Fitting a helical minibinder to a Pseudomonas peptidase C39 domain

The site on this Pseudomonas peptidase C39 domain-containing protein posed an awkward chemical problem. Built mostly from loops, it mixed aromatic and aliphatic side chains with charged groups, so a binder had to cover greasy surface without stranding charges away from water. All structures and binding outcomes here were computed, and none was measured.

The target sequence was: MRPLAGNGCSLIPDPGQWQLHCGIQKLTQTESDPYGCGVACLAMVSGMSFAEARAQFINIGLGIRRSHRAAFSTSSREMHMAIASVGLLSDAKRWNGWDQFHGLGVLKVRDDWRGAFNKWHWVVAFRHPTLDLAIFDPHMAFPAFKHLLLEDTYLPFSMYEPKGEWFQVEQRIPLLCSSAR

The starting binder, 71 residues forming two helices, was: SEEEKALIRFKIRYGESFKAYAEKLIRENKKALASGKVTDGEREKAQERIAELREIIRKLKAKIEKLKRQL

Predicted starting complex, target first:
């Protein structure tokens, strides 16, 4: 960051516009897309719409219903392929706690909180350099922001600890709050 | 200041959104319990989750009311 007089990008962004400051547009999957969380995560990390991300899954041969798996239900291998298909570098990693999480990630979490035992959910996580952790969950209307959490309600981040694999993803969109659109 | 009030309003909307999600999670756990397709261990876990979610909802309600009084 270069110091500027005037209205340069703030290190303490407006909480109401936090998603613009982190460069990730929050998407919420509809109840009509119960298997759409992987598609939503691709959309959020790539900056495309849900419809565009869904079309990208189809274009690379994913999202096809099979007798044993619902359309767009997304395995770890399929999530990795989808991220690569939009030109984003990513690394598959084992989960070793929030202390080892940096940057932008796509997290495979167990869905125990909905009574969906042995099912998985995909979320996007981002650690902002000064504002700390945010979770962009396709099942929620708003991102979960660590710096806005009411301290005795830390449970939201315990809901999002992956039990295995996650992908650290190249951040394509710079952290600029006043740009050009 | 208007910026402080905007932050408080956002925290209220955030808390209400998370409370609604926690209520949805309770309904889904009750649906799983009602299905009869869960093991005894899964039943116990679902009951623990419902109790945890109810406590979270209680705390969120209290925090939301405190925030509203600050406006």
């Amino acid at each position: 960051m270069r110091p500027l007089a005037g209205n340069g990008c703030s290190l303490i962004p407006d909480p109401g516009q936090w998603q613009l400051h982190c460069g990730i547009q929050k998407l919420t999957q509809t109840e009509s897309d119960p298997y759409g969380c992987g598609v939503a995560c691709l959309a959020m990390v790539s900056g495309m719409s849900f419809a565009e991300a869904r079309a990208q899954f189809i274009n690379i041969g994913l999202g096809i219903r099979r007798s044993h798996r619902a359309a767009f239900s997304t395995s770890s291998r399929e999530m990795h392929m989808a991220i690569a298909s939009v030109g984003l570098l990513s690394d598959a990693k084992r989960w070793n706690g929030w202390d080892q999480f940096h940057g932008l990630g796509v997290l495979k979490v167990r869905d125990d909180w909905r009574g969906a035992f042995n099912k998985w959910h995909w979320v996007v996580a981002f650690r902002h350099p000064t504002l700390d952790l945010a979770i962009f969950d396709p099942h929620m209307a708003f991102p979960a922001f660590k710096h806005l959490l009411l301290e005795d309600t830390y449970l939201p981040f315990s809901m999002y600890e992956p039990k295995g694999e996650w992908f650290q993803v190249e951040q394509r969109i710079p952290l600029l709050c006043s740009s050009a659109r | 200041s208007e910026e402080e009030k905007a932050l408080i309003r956002f925290k209220i909307r955030y808390g209400e959104s998370f409370k609604a999600y926690a209520e949805k999670l309770i309904r889904e756990n009750k649906k799983a319990l009602a299905s009869g397709k869960v093991t005894d261990g899964e039943r116990e876990k679902a009951q623990e989750r419902i109790a945890e979610l109810r406590e979270i909802i209680r705390k969120l309600k209290a925090k939301i009311e405190k925030l509203k009084r600050q406006l």

Each trial altered the best design so far, called the incumbent, and was compared with it.

Trial 1 was L7Y/Y21G/K31R/L53F. Binder L7 and K31 had no steady contacts, Y21 hydrogen-bonded to target R114 and lay against H139, M140 and M159, and L53 touched target W113. The variant was predicted to bind about as well as the incumbent, which stayed. In a shifted pose, G21 only grazed target M140, while F53 reached W113 and M159. Gains and losses may have cancelled.

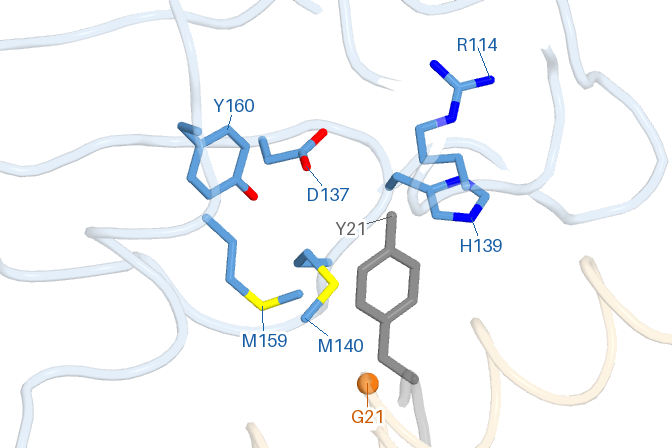
Y21G near target R114, H139, M140 and M159, with the old side chain gray, the new orange and target residues blue, as in all close-ups. Throughout, dashed lines are the polar contacts of just the one model drawn; only those that persist from model to model count as bonds in the text.

Trial 2 was F10E/Y21V/E42W. Binder F10 rested on target P15, F145 and L148, Y21 had the partners just described, and E42 touched target F117. Owing to these replacements, the modelled complex weakened greatly. No reliable pose emerged. Putting a carboxylate in a nonpolar patch made F10E a suspect, though it was not tested alone.

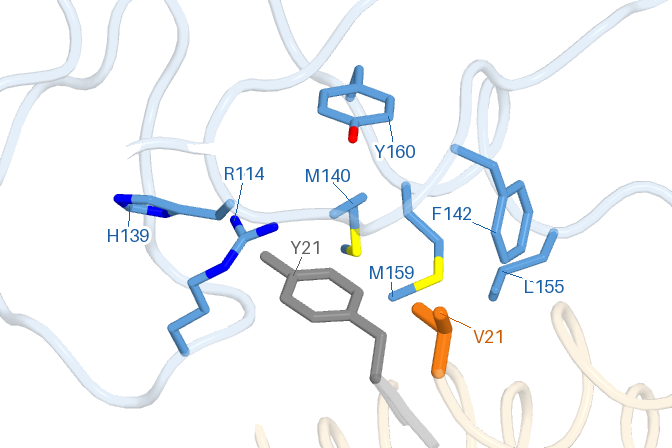
Y21V beside target R114, H139, M140 and M159.

Trial 3 tested L7Y alone, where the leucine had no steady partner. After it, the binder showed a predicted gain in affinity, and the variant became the incumbent. Y7 met target R2, and binder Y14 and F18 added contacts with target F142 and A144, although binder K45 lost its salt bridge to target D112. The longer ring probably reached surface that leucine could not.

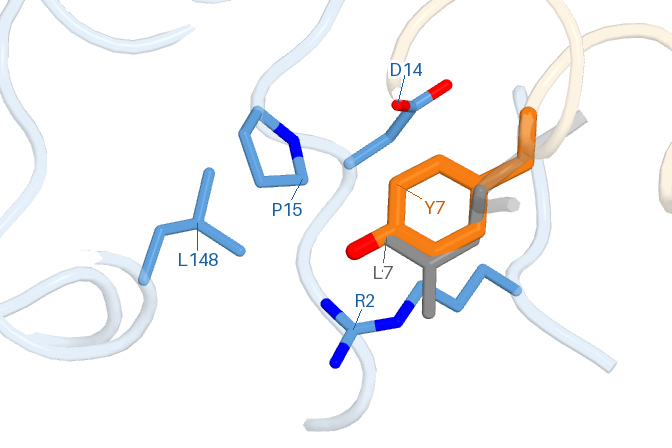
L7Y with target R2, P15 and L148.

Trial 4 was K63R, replacing a helix 2 lysine then salt-bridged to target E151. In terms of predicted binding, this was an improvement, and it was carried forward. R63 lay against target D152 and Y154 and formed a salt bridge with D152, as did binder K11. The broad guanidinium group may have suited this acidic, aromatic stretch.

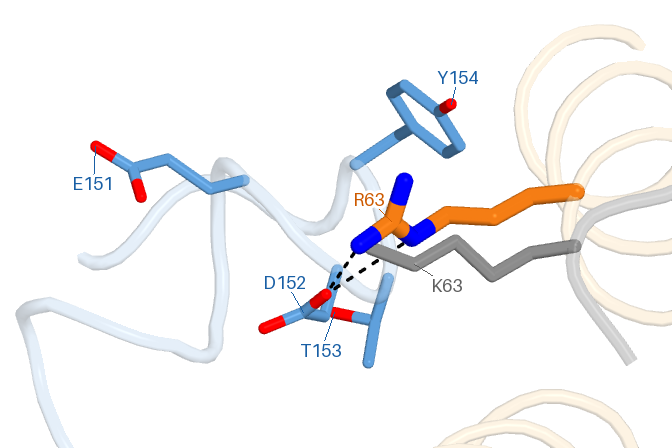
K63R beside target E151, D152 and Y154.

Trial 5 was N29L, near the end of helix 1, where the asparagine hydrogen-bonded to the backbone of target W113. The variant was a worse predicted binder than the incumbent and was dropped. L29 still touched W113, but a leucine side chain cannot hydrogen-bond. Nonpolar contact apparently did not repay the lost bond.

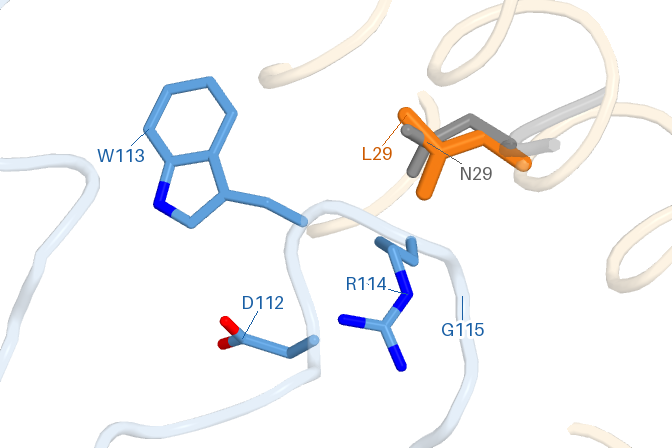
N29L at the target loop from D112 to G115.

Trial 6 was Y21E/V38L/I56A/R63K. Binder Y21 engaged target R114 and M140, V38 in the connecting loop touched target F117, I56 met target Y154 and L155, and R63 held target D152 and Y154. With these replacements the modelled complex strengthened, and all four were kept. The pose shifted: E21 and L38 retained target M140 and F117, A56 skimmed target L150 and L155, and the restored K63 hydrogen-bonded to the backbone of target L149. Binder K11 and Y14 also gained that leucine. Smaller side chains at 21 and 56 may have let the helices reseat, but no single replacement could be credited.

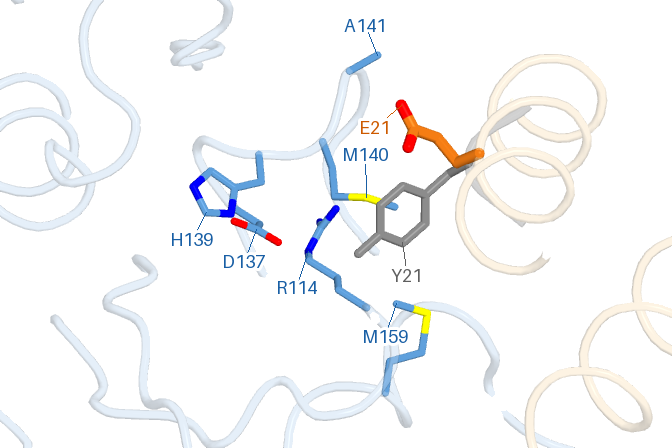
Y21E near target R114, H139 and M140.

Trial 7 was E3A/R13E/E28D, all in helix 1. Binder E3 brushed target I12, R13 had no steady partner, and E28 grazed target R114. Afterwards the binder showed a gain in computed affinity, and this became the incumbent. A3 made no steady contact, E13 rested on target P15, and D28 sat more fully against R114. An acid plausibly suited that arginine, though no salt bridge appeared and the three effects were not separated.

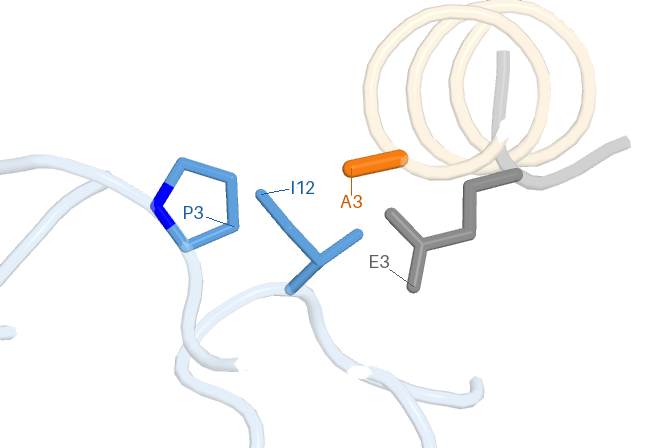
E3A with target P3 and I12.

Trial 8 was F18Y/D28W/A46G/R49K. Binder F18 nestled against target L150, L155 and P156, D28 touched target R114, A46 brushed target F117, and R49 lay on target W113. For predicted binding, this was a large step backward, with no dependable pose. A hydroxyl in a greasy spot, a bulky indole or a helix-loosening glycine could each have contributed.

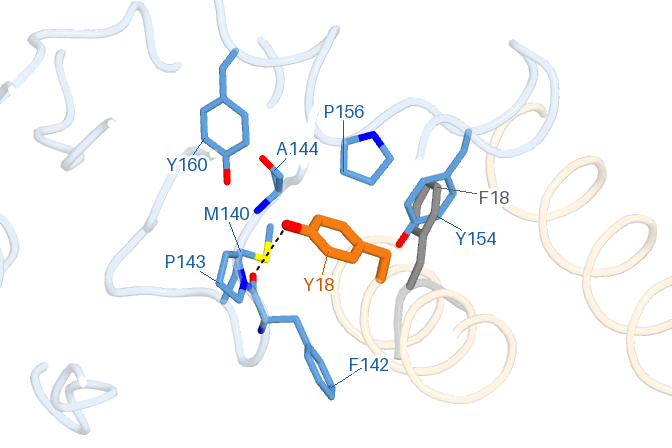
F18Y among target M140, F142, Y154 and P156.

Trial 9 was K63F. The lysine touched target L149 and L150 and hydrogen-bonded to the L149 backbone. The variant was predicted to be a far worse binder. F63 kept only nonpolar contact with L149, and binder L60 and F18 lost target L149 and L150, respectively. Since lysine and arginine had both served here, the position seemed to favor a flexible, positive hydrogen-bond donor.

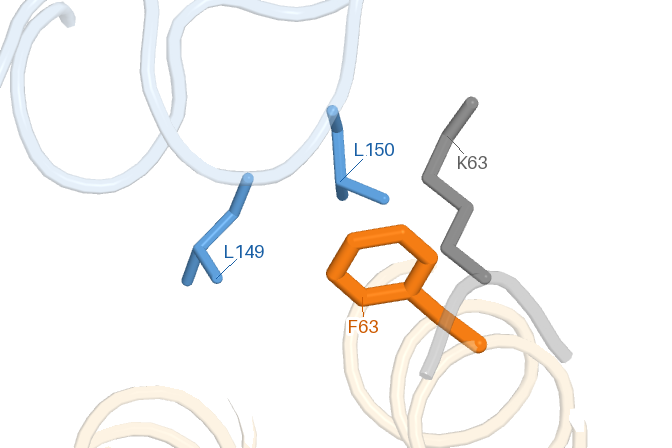
K63F beside target L149 and L150.

Trial 10 was F10H/R49Y/L53Q. Binder F10 sat among target P13, P15, L131, F145 and L148, while R49 and L53 both leaned on target W113. Owing to this set, the modelled complex weakened sharply, and its pose was uncertain. Histidine and glutamine brought polarity to two hydrophobic contacts, a likely cost, although R49Y could also have mattered.

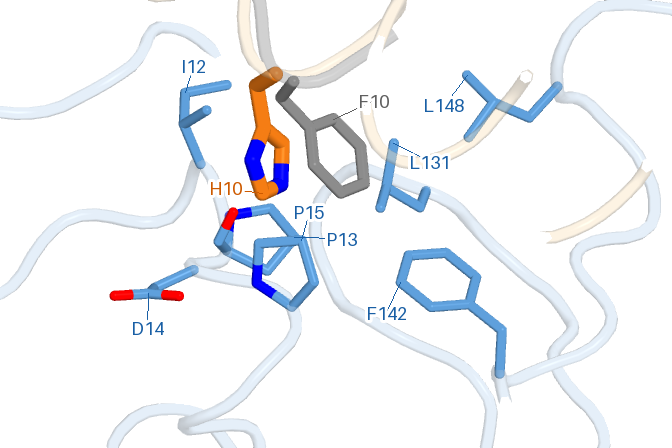
F10H near target P13, P15, L131 and L148, with the variant laid onto the earlier design's pose.

Trial 11 tested L53F alone, replacing the leucine against target W113. After it, the binder showed a large predicted loss in affinity. F53 left W113 for target M159, and binder F18 lost target L150 and L155. The ring probably fitted this pose poorly. In trial 1 it had kept W113, but with a different pose and glycine at binder position 21, so its cost seemed to depend on context.

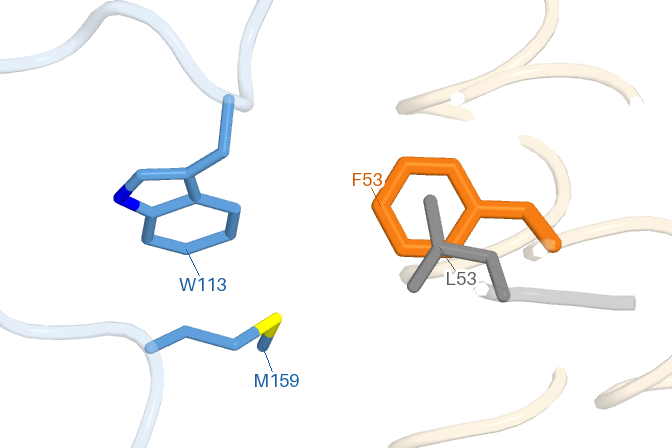
L53F with target W113 and M159.

Trial 12 was E21N/R49F/E52Y. Binder E21 touched target M140, and R49 and E52 lay against target W113. In terms of computed binding, this was a major step backward. N21 retained M140, F49 spread over target D112, W113 and F117, and Y52 moved to target Y154. Meanwhile binder L53 lost W113, and F18 lost target L150 and L155. The new rings may have displaced better packing.

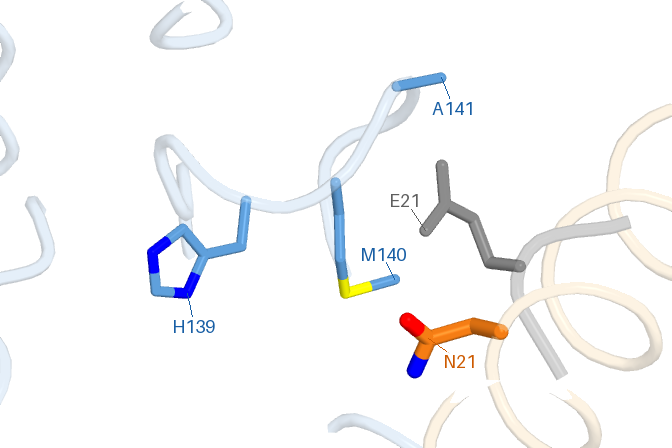
E21N beside target H139, M140 and A141.

Trial 13 was F10D/R49L/K59V/L60F. Binder F10 filled its nonpolar patch, R49 met target W113, K59 touched target L150 and salt-bridged to D152, and L60 rested on target L149 and L150. The variant was a far worse predicted binder and could not be placed reliably. Charge at position 10 and removal of the salt-bridging lysine were both plausible causes.

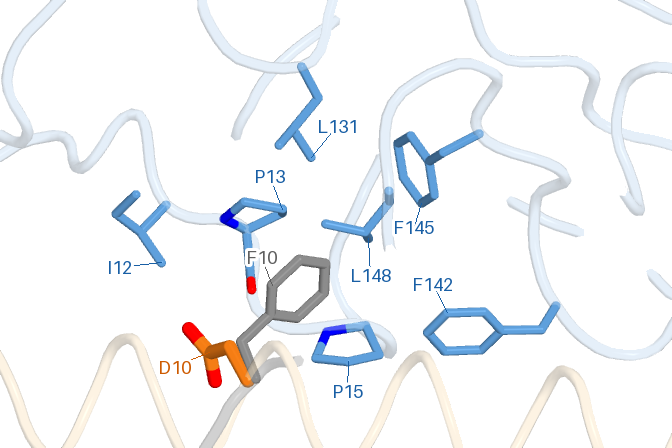
F10D near target P13, P15, F145 and L148, with the variant laid onto the earlier design's pose.

Trial 14 was F10W/K11L/L25N/E52Q. Besides F10 in its patch, these concerned binder K11 on target L148 and L149, L25 on target R114 and M159, and E52 on target W113. With them the modelled complex weakened greatly. W10 gained target D14 and F142 but lost L131, L11 lost target L149, N25 traded target M159 for W113, and Q52 only grazed M159. Binder F18 again left target L150 and L155, suggesting a disturbed seating that could not be pinned on one replacement.

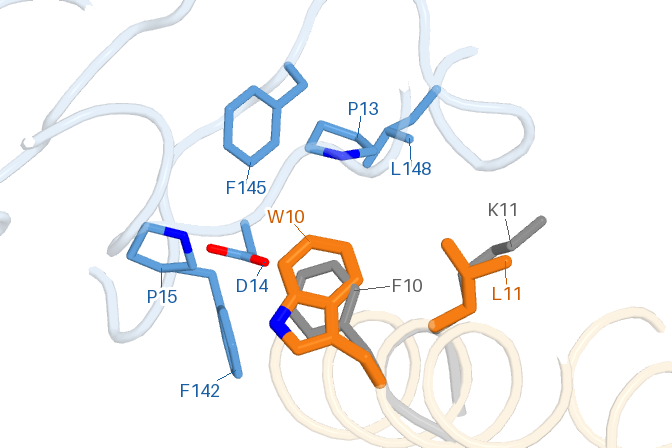
F10W/K11L near target P15, F145 and L148, with the old binder laid onto the new pose.

Trial 15 was Y7W/Y14N/E42W/L60F. Binder Y7 now touched target I12 and L131, and Y14 lay among target F142, F145, L148 and L149, hydrogen-bonding to the F145 backbone. Binder E42 met target F117, and L60 met target L149 and L150. After these replacements, predicted affinity fell steeply. W7 moved to target P13, P15 and L148, W42 to D112, and F60 toward T153 and P156, while N14 made only faint contacts. Losing the central tyrosine was a likely, though unisolated, cause.

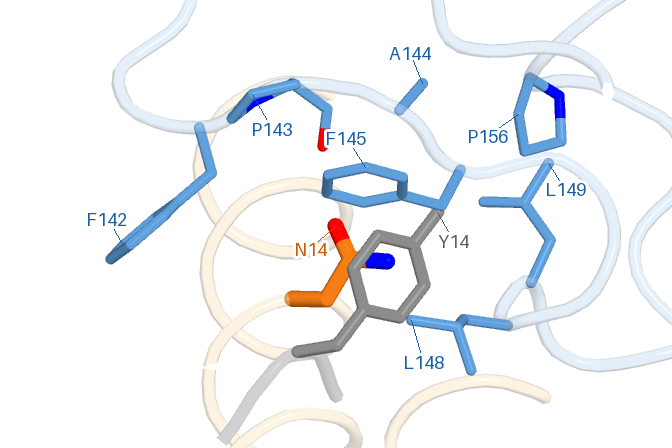
Y14N among target F142, F145, L148 and L149.

The best design was therefore that of trial 7, E3A/L7Y/R13E/Y21E/E28D/V38L/I56A relative to the start. It was predicted to bind far better than the start, with a confidently modelled interface.

Its sequence was: SEAEKAYIRFKIEYGESFKAEAEKLIRDNKKALASGKLTDGEREKAQERIAELREAIRKLKAKIEKLKRQL

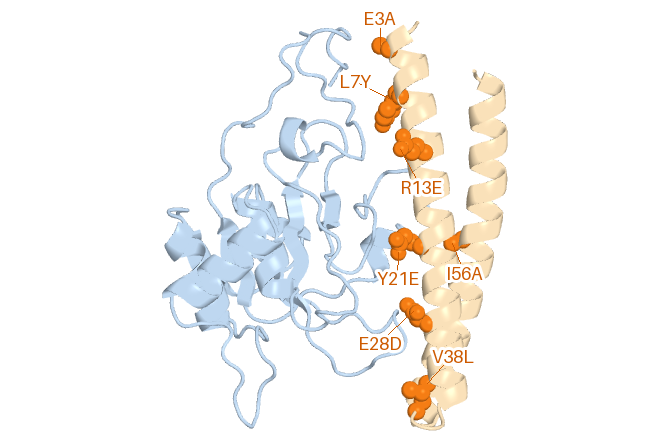
The whole final complex, target pale blue and binder pale orange, with side chains that differ from the start as orange spheres.

For this target, the predictions favored an aromatic stripe along binder helix 1: Y7 on target I12 and L131, F10 in the patch around target P15 and F145, Y14 reaching the F145 backbone, and F18 on target L150, L155 and P156. They also favored a leucine at binder 53 and, less certainly, an arginine at 49 against target W113, with binder L60 covering target L149 and L150. Polar anchors completed the interface: binder N29 and K63 bonded to the target backbone, and K59 paired with target D152.

The predictions argued most directly against hydrophobic replacements at binder 29 and 63 and against phenylalanine at 53 in the final pose. Every variant that replaced F10, Y14, F18 or R49 also fared far worse, though always alongside other replacements. Added bulk helped at position 7, where the original side chain had no steady partner, but was generally disfavored where packing or a hydrogen bond already existed.